User: The target is an HTH marR-type domain-containing protein from Chloroflexota.

Target sequence: MADASHIYNLLKEIFFLIDDGDRQLFSQYNLSVPRFYILWHLRNEPGISSRRLSELMICDKSNITRLSKGLESDGLVVRQPHETDGRALRLYLTERGERICREAFEAHQAYNDQRLTCYPGDAQEDLQQYLERLKDNLFTELYVNGVVTDV

Starting binder: LFFFNGSGSSDEDRRILQILIAIYFFLKSVLQYLYEKYDIADERAEKSSDPEEIAKLEKEMKRVDDEINEVEDMQDGIYKLIIKQMRKMRQ

Predicted structure:
């Protein structure tokens, strides 16, 4: 019989296993996980500022300046002055950054599909529904019911 | 956090894994603090026109960057121990 403690431990262990697979995949492109997601956001929304990029990042929000400088040094990102605010910088992918991001993205999508092949399609739908419900319950408890209201 | 006080090696192995995971997340929170400190110093240096203040802030950024690298190395070490522990528990 399942219990809450075992489910809790499984969620944390699965998080590490997913992260380990991602780290190994992106390392083949000389990327850390957060460096990949910076490239991915810039491919989807070219020309955004570091502040907007930080808002989009779920993890590593505070590391964006340091990571962006490293990506620029590696020739994957360029920074350009903002057209109407001379103190703001717009971030863009280089041609090399675009190619690497596209290749890593395609590999990661294929890997995510492969990760779930332990379940047939109807079981994958059930898993999605269970995880959505859990996520919604936790969000409501933390940010709607007053456990954490200002974050 | 409730630790299961069993006599078997599997109970001890799970306790070790949970401790390692707790350390991993603690180091992550330390990194978030250091990243923010780096960003604040960088922003102040960008806004300053005083060469002495800029030099001081850049020296601080270098110290923070070194601290970040050290903590990231520690976190990578803990991460590898987590993976090793998970492999042990599958045997």

Expert: Every structure, gain, loss and neutral effect described here is a computational estimate, not a measurement.

User: The first round mutates the binder with Asp65→Gly/Glu72→Val. Both acids sit in helix 2 and form salt bridges with the target's Arg66. Is this predicted to weaken the interaction?

Expert: Yes, severely, and the binder can no longer be placed reliably. Neither replacement can pair with arginine's positive charge, and glycine may also loosen the helix. The starting sequence remains the working design.

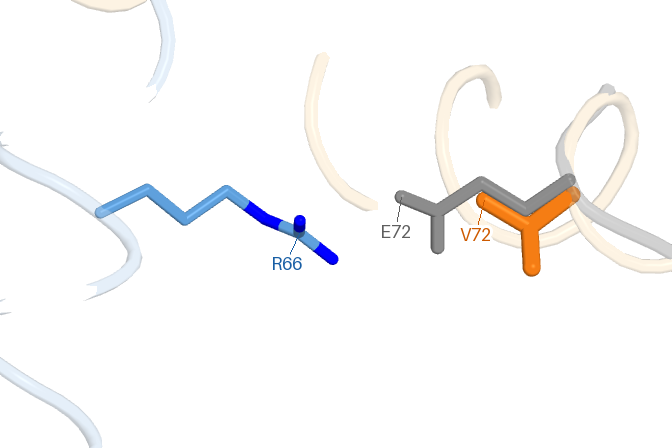
Glu72→Val near the target's Arg66, with the variant laid onto the earlier pose, the old side chain gray, the new one orange and the target blue. The close-ups each come from a single predicted structure, whose polar contacts are dashed; the description keeps to bonds found in a majority of the models.

User: Tyr24, in helix 1, rests against the target's Phe16, and Ile83, in helix 2, against its Asp20. Is Tyr24→Ile/Ile83→Lys a predicted gain, a loss or neutral?

Expert: A loss. Neither new residue keeps a steady contact, and the binder's Tyr79 loses its hydrogen bond to the backbone of the target's Asp20. Lysine might have paired with that acid, but no salt bridge appears.

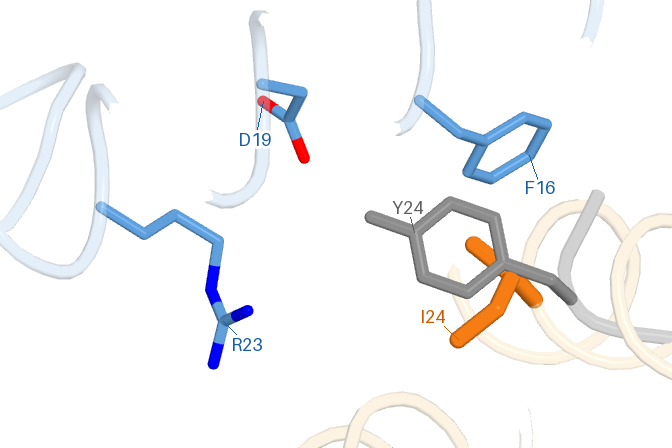
Tyr24→Ile with the target's Phe16, Asp19 and Arg23.

User: How does Tyr24→Leu/Gln32→Leu change modelled binding? Besides the Tyr24 contact, Gln32 grazes the target's Asp60 and Ser62.

Expert: It leaves binding about as is, and neither mutation is kept. Leu24 still meets the target's Phe16, suggesting that an aliphatic side chain can serve there. Leu32 makes no lasting contact, and the binder's Tyr79 hydrogen bond and Ile83 packing at the target's Asp20 disappear at little apparent cost.

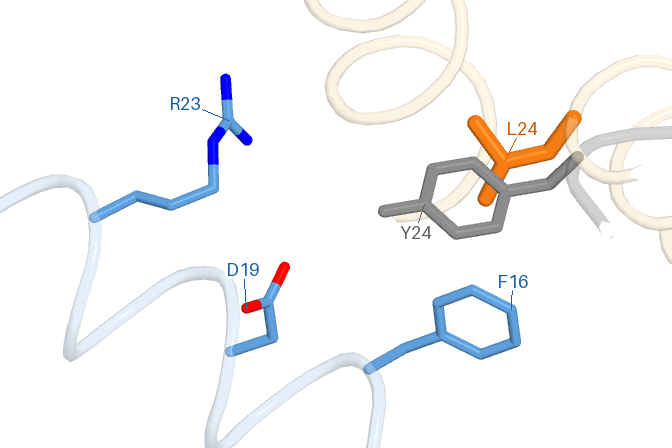
Tyr24→Leu beside the target's Phe16, Asp19 and Arg23.

User: Tyr35, in helix 1, lies against the target's Ser62 and Asn63, while Asp65 pairs with its Arg66. Is Tyr35→Asp/Asp65→Ala expected to weaken the interaction?

Expert: Yes, and no dependable pose emerges. Removing either the broad ring or the salt bridge could be responsible.

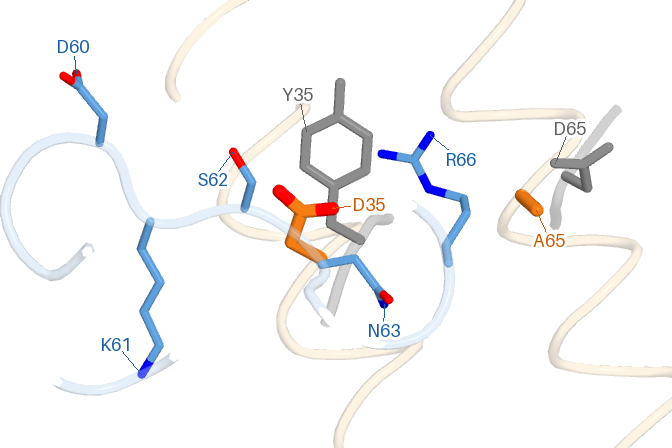
Tyr35→Asp/Asp65→Ala with the target's Asp60, Lys61, Ser62, Asn63 and Arg66.

User: Leu17 touches the target's Glu13, and Tyr24 its Phe16. What label do the predictions give Leu17→Ile/Tyr24→Ile?

Expert: Neutral, so the working design stands. Ile17 only brushes Glu13, and Ile24 has no steady partner. The binder's Ile21 shifts from Phe16 to Glu13, and its Gln18 engages the target's Asn9 and Glu13, perhaps offsetting lost contacts at the target's Asp20. Since Ile24 is tolerated here, Lys83 becomes the likelier cause of the earlier loss.

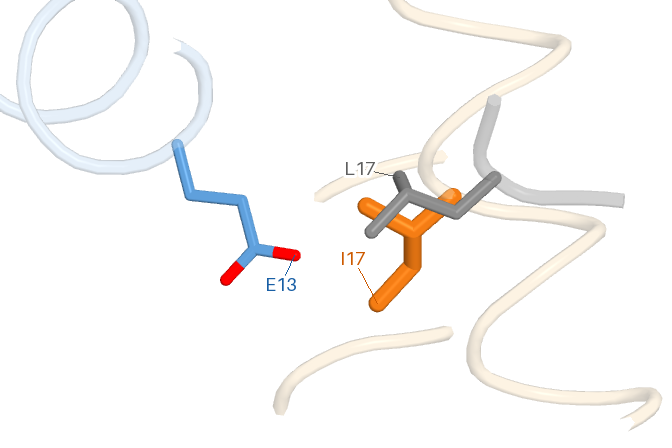
Leu17→Ile next to the target's Glu13.

User: In helix 1, Gln18 skims the target's Asn9 and Glu13, and Phe25 leans on its Phe16. What is the expected effect of Gln18→Glu/Phe25→Leu?

Expert: Binding hardly changes, and the pair is not adopted. Glu18 forms a salt bridge with the target's Lys12, while Leu25 falls out of steady contact. The two effects may cancel.

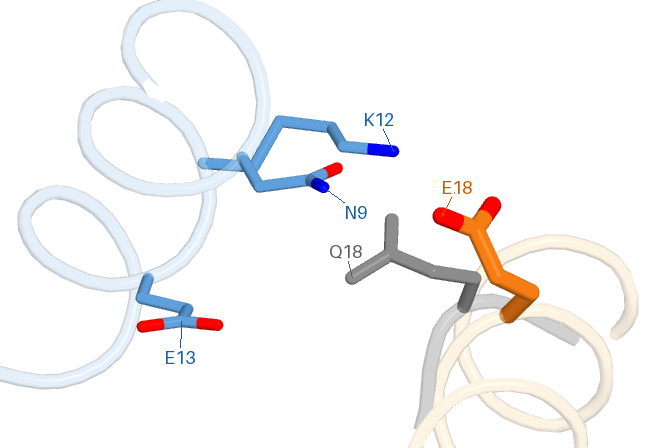
Gln18→Glu with the target's Asn9, Lys12 and Glu13.

User: Phe25→Leu/Tyr35→Phe alters the rings touching the target's Phe16 and its Ser62 and Asn63, respectively. Does the modelled interaction weaken?

Expert: Yes, and the binder's placement becomes uncertain. Phe35 lacks only tyrosine's hydroxyl, so that group may matter near these polar residues, but the smaller Leu25 could also be responsible.

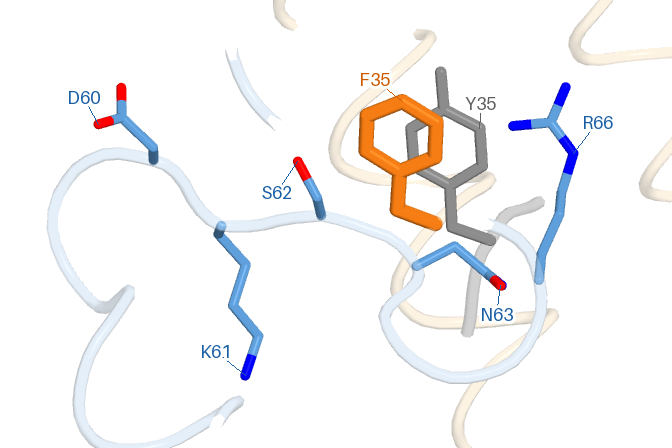
Tyr35→Phe among the target's Asp60, Lys61, Ser62, Asn63 and Arg66.

User: Asn69 hydrogen-bonds to the target's Arg66, and Glu72 forms a salt bridge with it. How would you classify the prediction for Asn69→Gln/Glu72→Tyr?

Expert: A loss. Both replacements only graze Arg66, although the binder's Gln18 gains contact with the target's Asn9. Glutamine keeps the amide but adds length, and tyrosine has no charge, so the arginine probably needs both suitable reach and acidic partners.

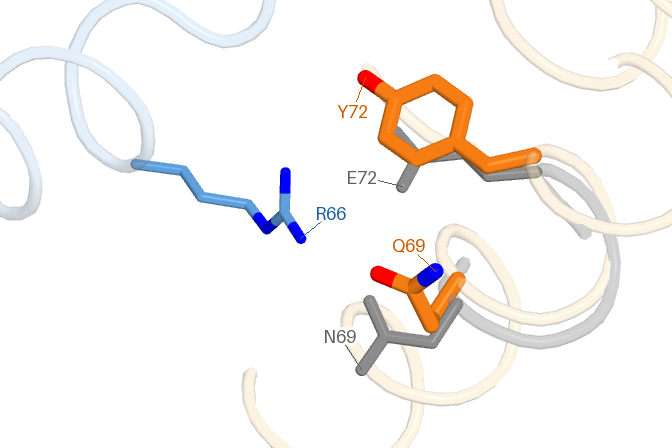
Asn69→Gln/Glu72→Tyr around the target's Arg66.

User: Phe2, in a loop, has no steady target contact. Tyr79, in helix 2, packs against the target's Phe16, Asp20 and Arg23 and hydrogen-bonds to the Asp20 backbone. What does Phe2→Trp/Tyr79→His do to predicted binding?

Expert: It boosts binding greatly, and this becomes the working design. His79 keeps the same packing partners but hydrogen-bonds to the target's Asp19 instead. A compact, polar ring plausibly suits this charged patch. Trp2 still makes no steady contact, which points toward His79, though neither mutation is tested alone.

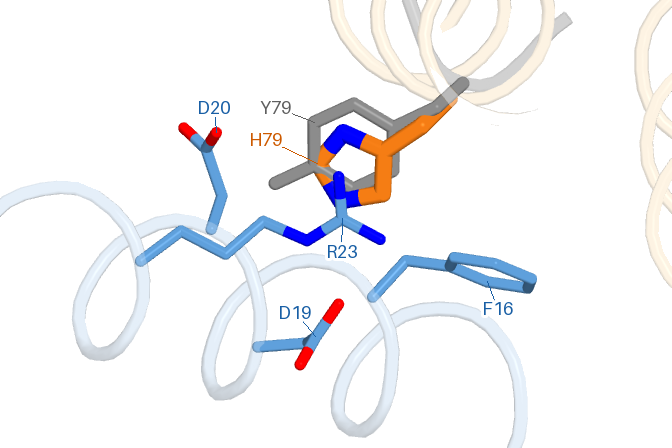
Tyr79→His with the target's Phe16, Asp19, Asp20 and Arg23.

User: Gln18 now just brushes the target's Asn9, and Ile82, in helix 2, sits against its Phe16. Is Gln18→Ser/Ile82→Asn predicted to weaken the interaction?

Expert: Yes, sharply. Ser18 has no steady contact. Asn82 still touches Phe16, but a polar amide is probably a poor partner for that ring. The binder's Ile21 and Phe25 leave Phe16, and His79 loses its hydrogen bond. New contacts with the target's Phe15, Asp19 and Arg87 do not compensate.

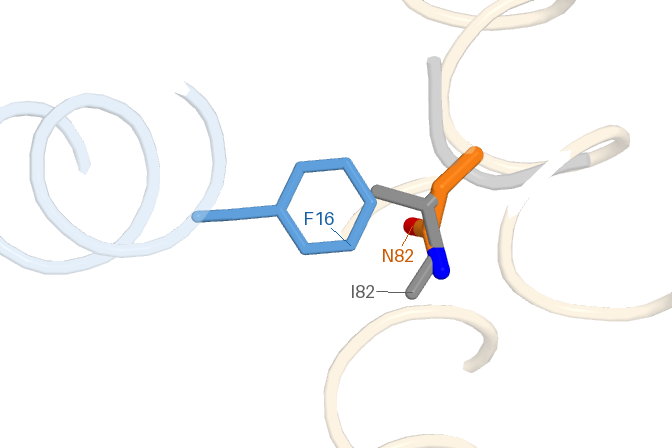
Ile82→Asn against the target's Phe16.

User: Ile21 contacts the target's Phe16, and Tyr35 its Ser62 and Asn63. Gain, loss or neutral for Ile21→Val/Tyr35→Trp in the predictions?

Expert: Loss. Val21 still reaches Phe16, while Trp35 lies against the target's Asp60 and Asn63 and hydrogen-bonds to Ser62 through its own backbone. The contacts offer no clear explanation, though valine has less surface to bury.

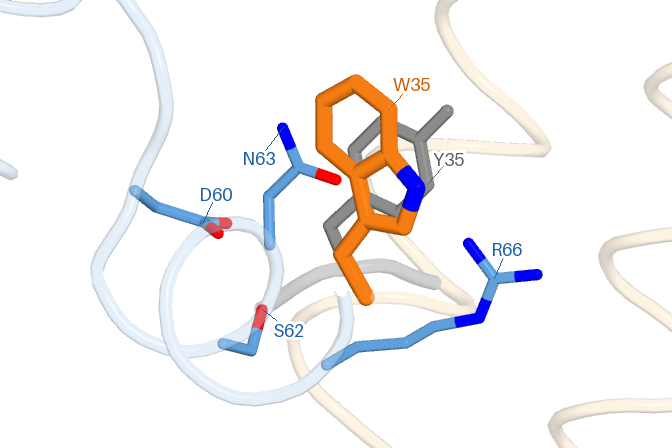
Tyr35→Trp with the target's Asp60, Ser62, Asn63 and Arg66.

User: In the working design, Arg14 lightly touches the target's Asn9, and Tyr24 meets its Phe16. How does Arg14→Lys/Tyr24→Arg affect computed binding?

Expert: It erodes binding badly. Lys14 has no steady contact. Arg24 still lies against Phe16, but the binder's Phe25 leaves that ring and His79 loses its hydrogen bond. Uncharged replacements at 24 can be tolerated, so a positive charge near the target's Lys12 and Arg23 may be unfavorable.

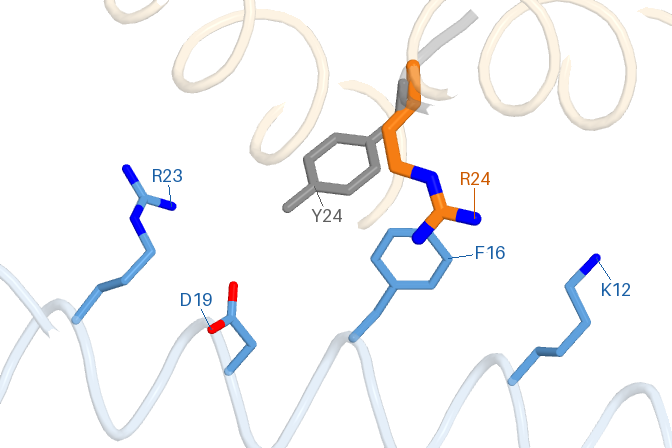
Tyr24→Arg with the target's Lys12, Phe16, Asp19 and Arg23.

User: Tyr35→Thr/Asn69→Gln changes the ring on the target's Ser62 and Asn63 and the amide bonded to its Arg66. Should we expect a weaker interaction?

Expert: Yes, a much weaker one is predicted. Thr35 keeps tyrosine's partners, but Gln69 and the binder's Ile68 both lose Arg66. Its Ile21 and Phe25 leave the target's Phe16, while Gln18 and Ile21 pick up Glu13. Such widespread changes suggest that the binder sits differently.

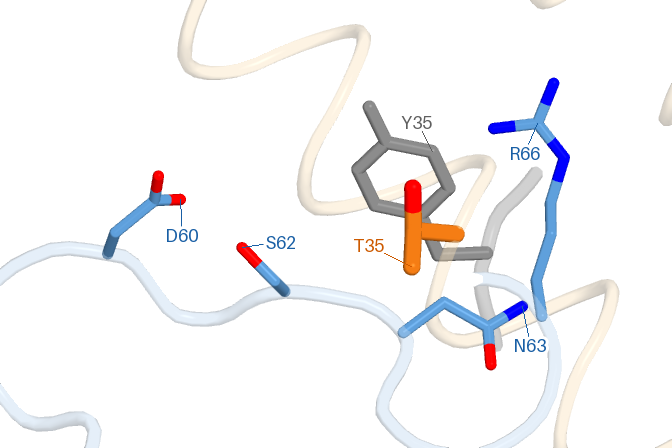
Tyr35→Thr near the target's Asp60, Ser62, Asn63 and Arg66.

User: Phe25 rests on the target's Phe16, and Glu46, in helix 1, grazes its Arg87. Which predicted label fits Phe25→Leu/Glu46→Lys?

Expert: Loss, and a large one. Leu25 again lacks a steady contact, and Lys46 only skims Arg87. Leu25 appeared earlier in a neutral pair, so repulsion between lysine and arginine may contribute, but such faint contact hardly explains the size of the drop.

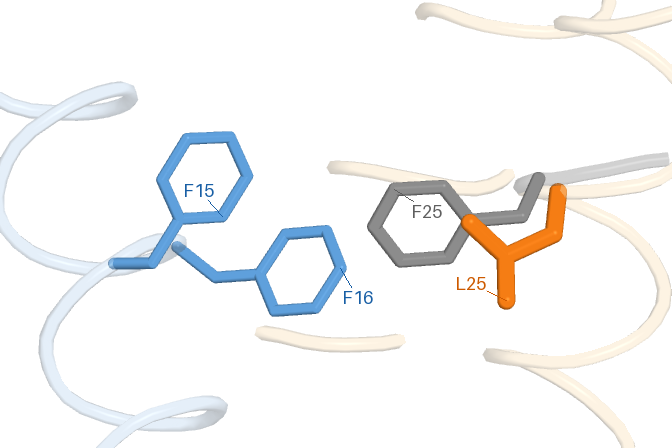
Phe25→Leu beside the target's Phe15 and Phe16.

User: In helix 2, Ile82 touches the target's Phe16, and Met86 spans its Glu13 and Leu17. Briefly, what is predicted for Ile82→Phe/Met86→Ile?

Expert: Binding declines. Phe82 contacts both Phe16 and Glu13, while Ile86 keeps Glu13 but loses Leu17. Methionine's long, flexible chain may reach where isoleucine cannot, or the new ring may crowd the site.

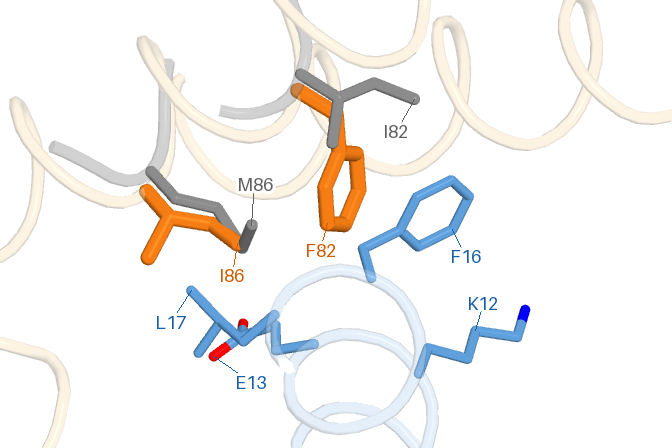
Ile82→Phe/Met86→Ile with the target's Lys12, Glu13, Phe16 and Leu17.

User: Glu36 brushes the target's Ser62, and Ile68 lies along its Arg66. Does Glu36→Lys/Ile68→Val weaken the computed interaction?

Expert: No, it is essentially unaffected, and the working design is retained. Both contacts persist. Position 36 seems peripheral enough to accept a charge reversal, and valine apparently supplies enough nonpolar surface for the arginine.

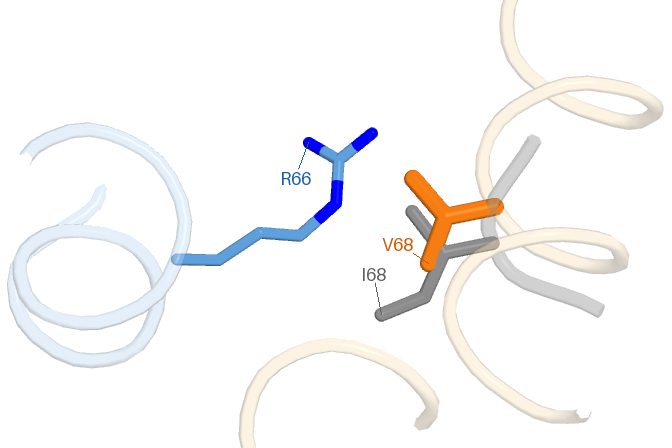
Ile68→Val next to the target's Arg66.

User: Tyr35→His/Asp65→Trp replaces the ring on the target's Ser62 and Asn63 and an acid paired with its Arg66. How is that labelled in the predictions?

Expert: A heavy loss. His35 hydrogen-bonds to Ser62 and touches the target's Asp60 and Asn63, while Trp65 packs against Ser62 and Arg66 without a salt bridge. The binder's Tyr38 and Ile68 lose Arg66, its Asp42 loses a salt bridge with the target's Lys69, and its Asp39 approaches the like-charged Asp60. The added contacts apparently cannot replace the disrupted charge pairing.

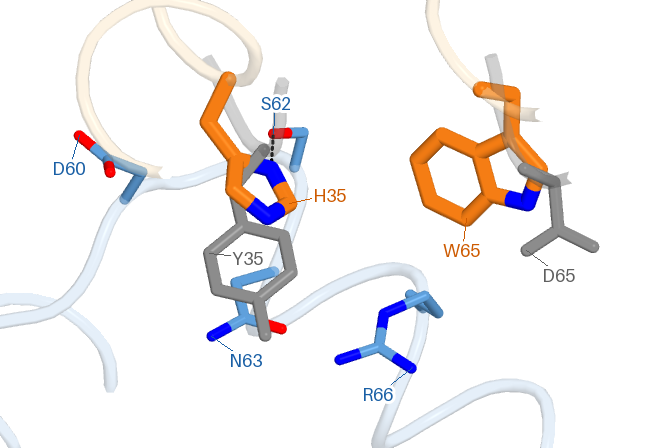
Tyr35→His/Asp65→Trp with the target's Asp60, Ser62, Asn63 and Arg66.

User: Gln18 grazes the target's Asn9, and Phe25 meets its Phe16. How does Gln18→Glu/Phe25→Trp change expected binding?

Expert: It improves binding, and both mutations enter the working design. Trp25 packs against the target's Phe15 instead, and Glu18 brushes its Asn9 and Lys12. The binder's Lys28 gains a salt bridge with the target's Asp60, although His79 loses its bond to Asp19. The larger ring may reach a useful hydrophobic surface, but its effect is not isolated from that of Glu18.

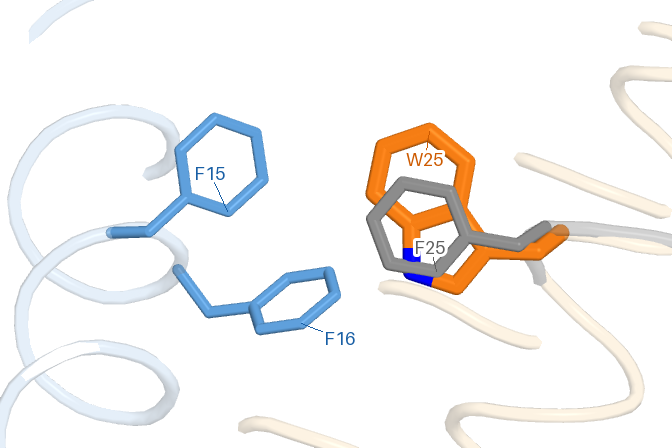
Phe25→Trp with the target's Phe15 and Phe16.

User: Which design is best overall?

Expert: The one carrying Phe2→Trp/Gln18→Glu/Phe25→Trp/Tyr79→His. It is predicted to bind far better than the start, with a confidently modelled interface.

Final sequence: LWFFNGSGSSDEDRRILEILIAIYWFLKSVLQYLYEKYDIADERAEKSSDPEEIAKLEKEMKRVDDEINEVEDMQDGIHKLIIKQMRKMRQ

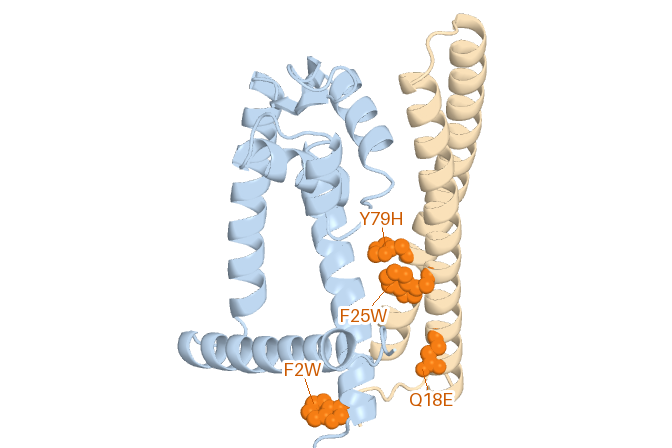
The whole final complex, with the target pale blue, the binder pale orange and the side chains that differ from the start as orange spheres.

User: What does this target want from a binder?

Expert: The predictions favor hydrophobic cover for the target's Phe16, supplied by the binder's Ile21, Tyr24, Ile82 and Ile83, with a large ring at 25 reaching Phe15 and methionine at 86 reaching Leu17. They also favor a compact, polar ring at 79, where histidine in the final model hydrogen-bonds to the target's Asp20 and packs against its Arg23.

The target's Arg66 is best served by the binder's Asp65, Glu72 and Asn69, flanked by Tyr38 and a nonpolar residue at 68. Tyrosine is favored at 35, against the target's Ser62 and Asn63, as every pair that replaces it fares worse. The binder's Arg14, Lys28, Asp42 and Asp76 add salt bridges with the target's Glu13, Asp60, Lys69 and Arg23, respectively.

The predictions argue against removing the acids around Arg66, lengthening the amide at 69, putting a polar residue at 82, or introducing positive charge at 24, 46 or 83. Because every round changes two residues, these preferences for individual positions remain inferences.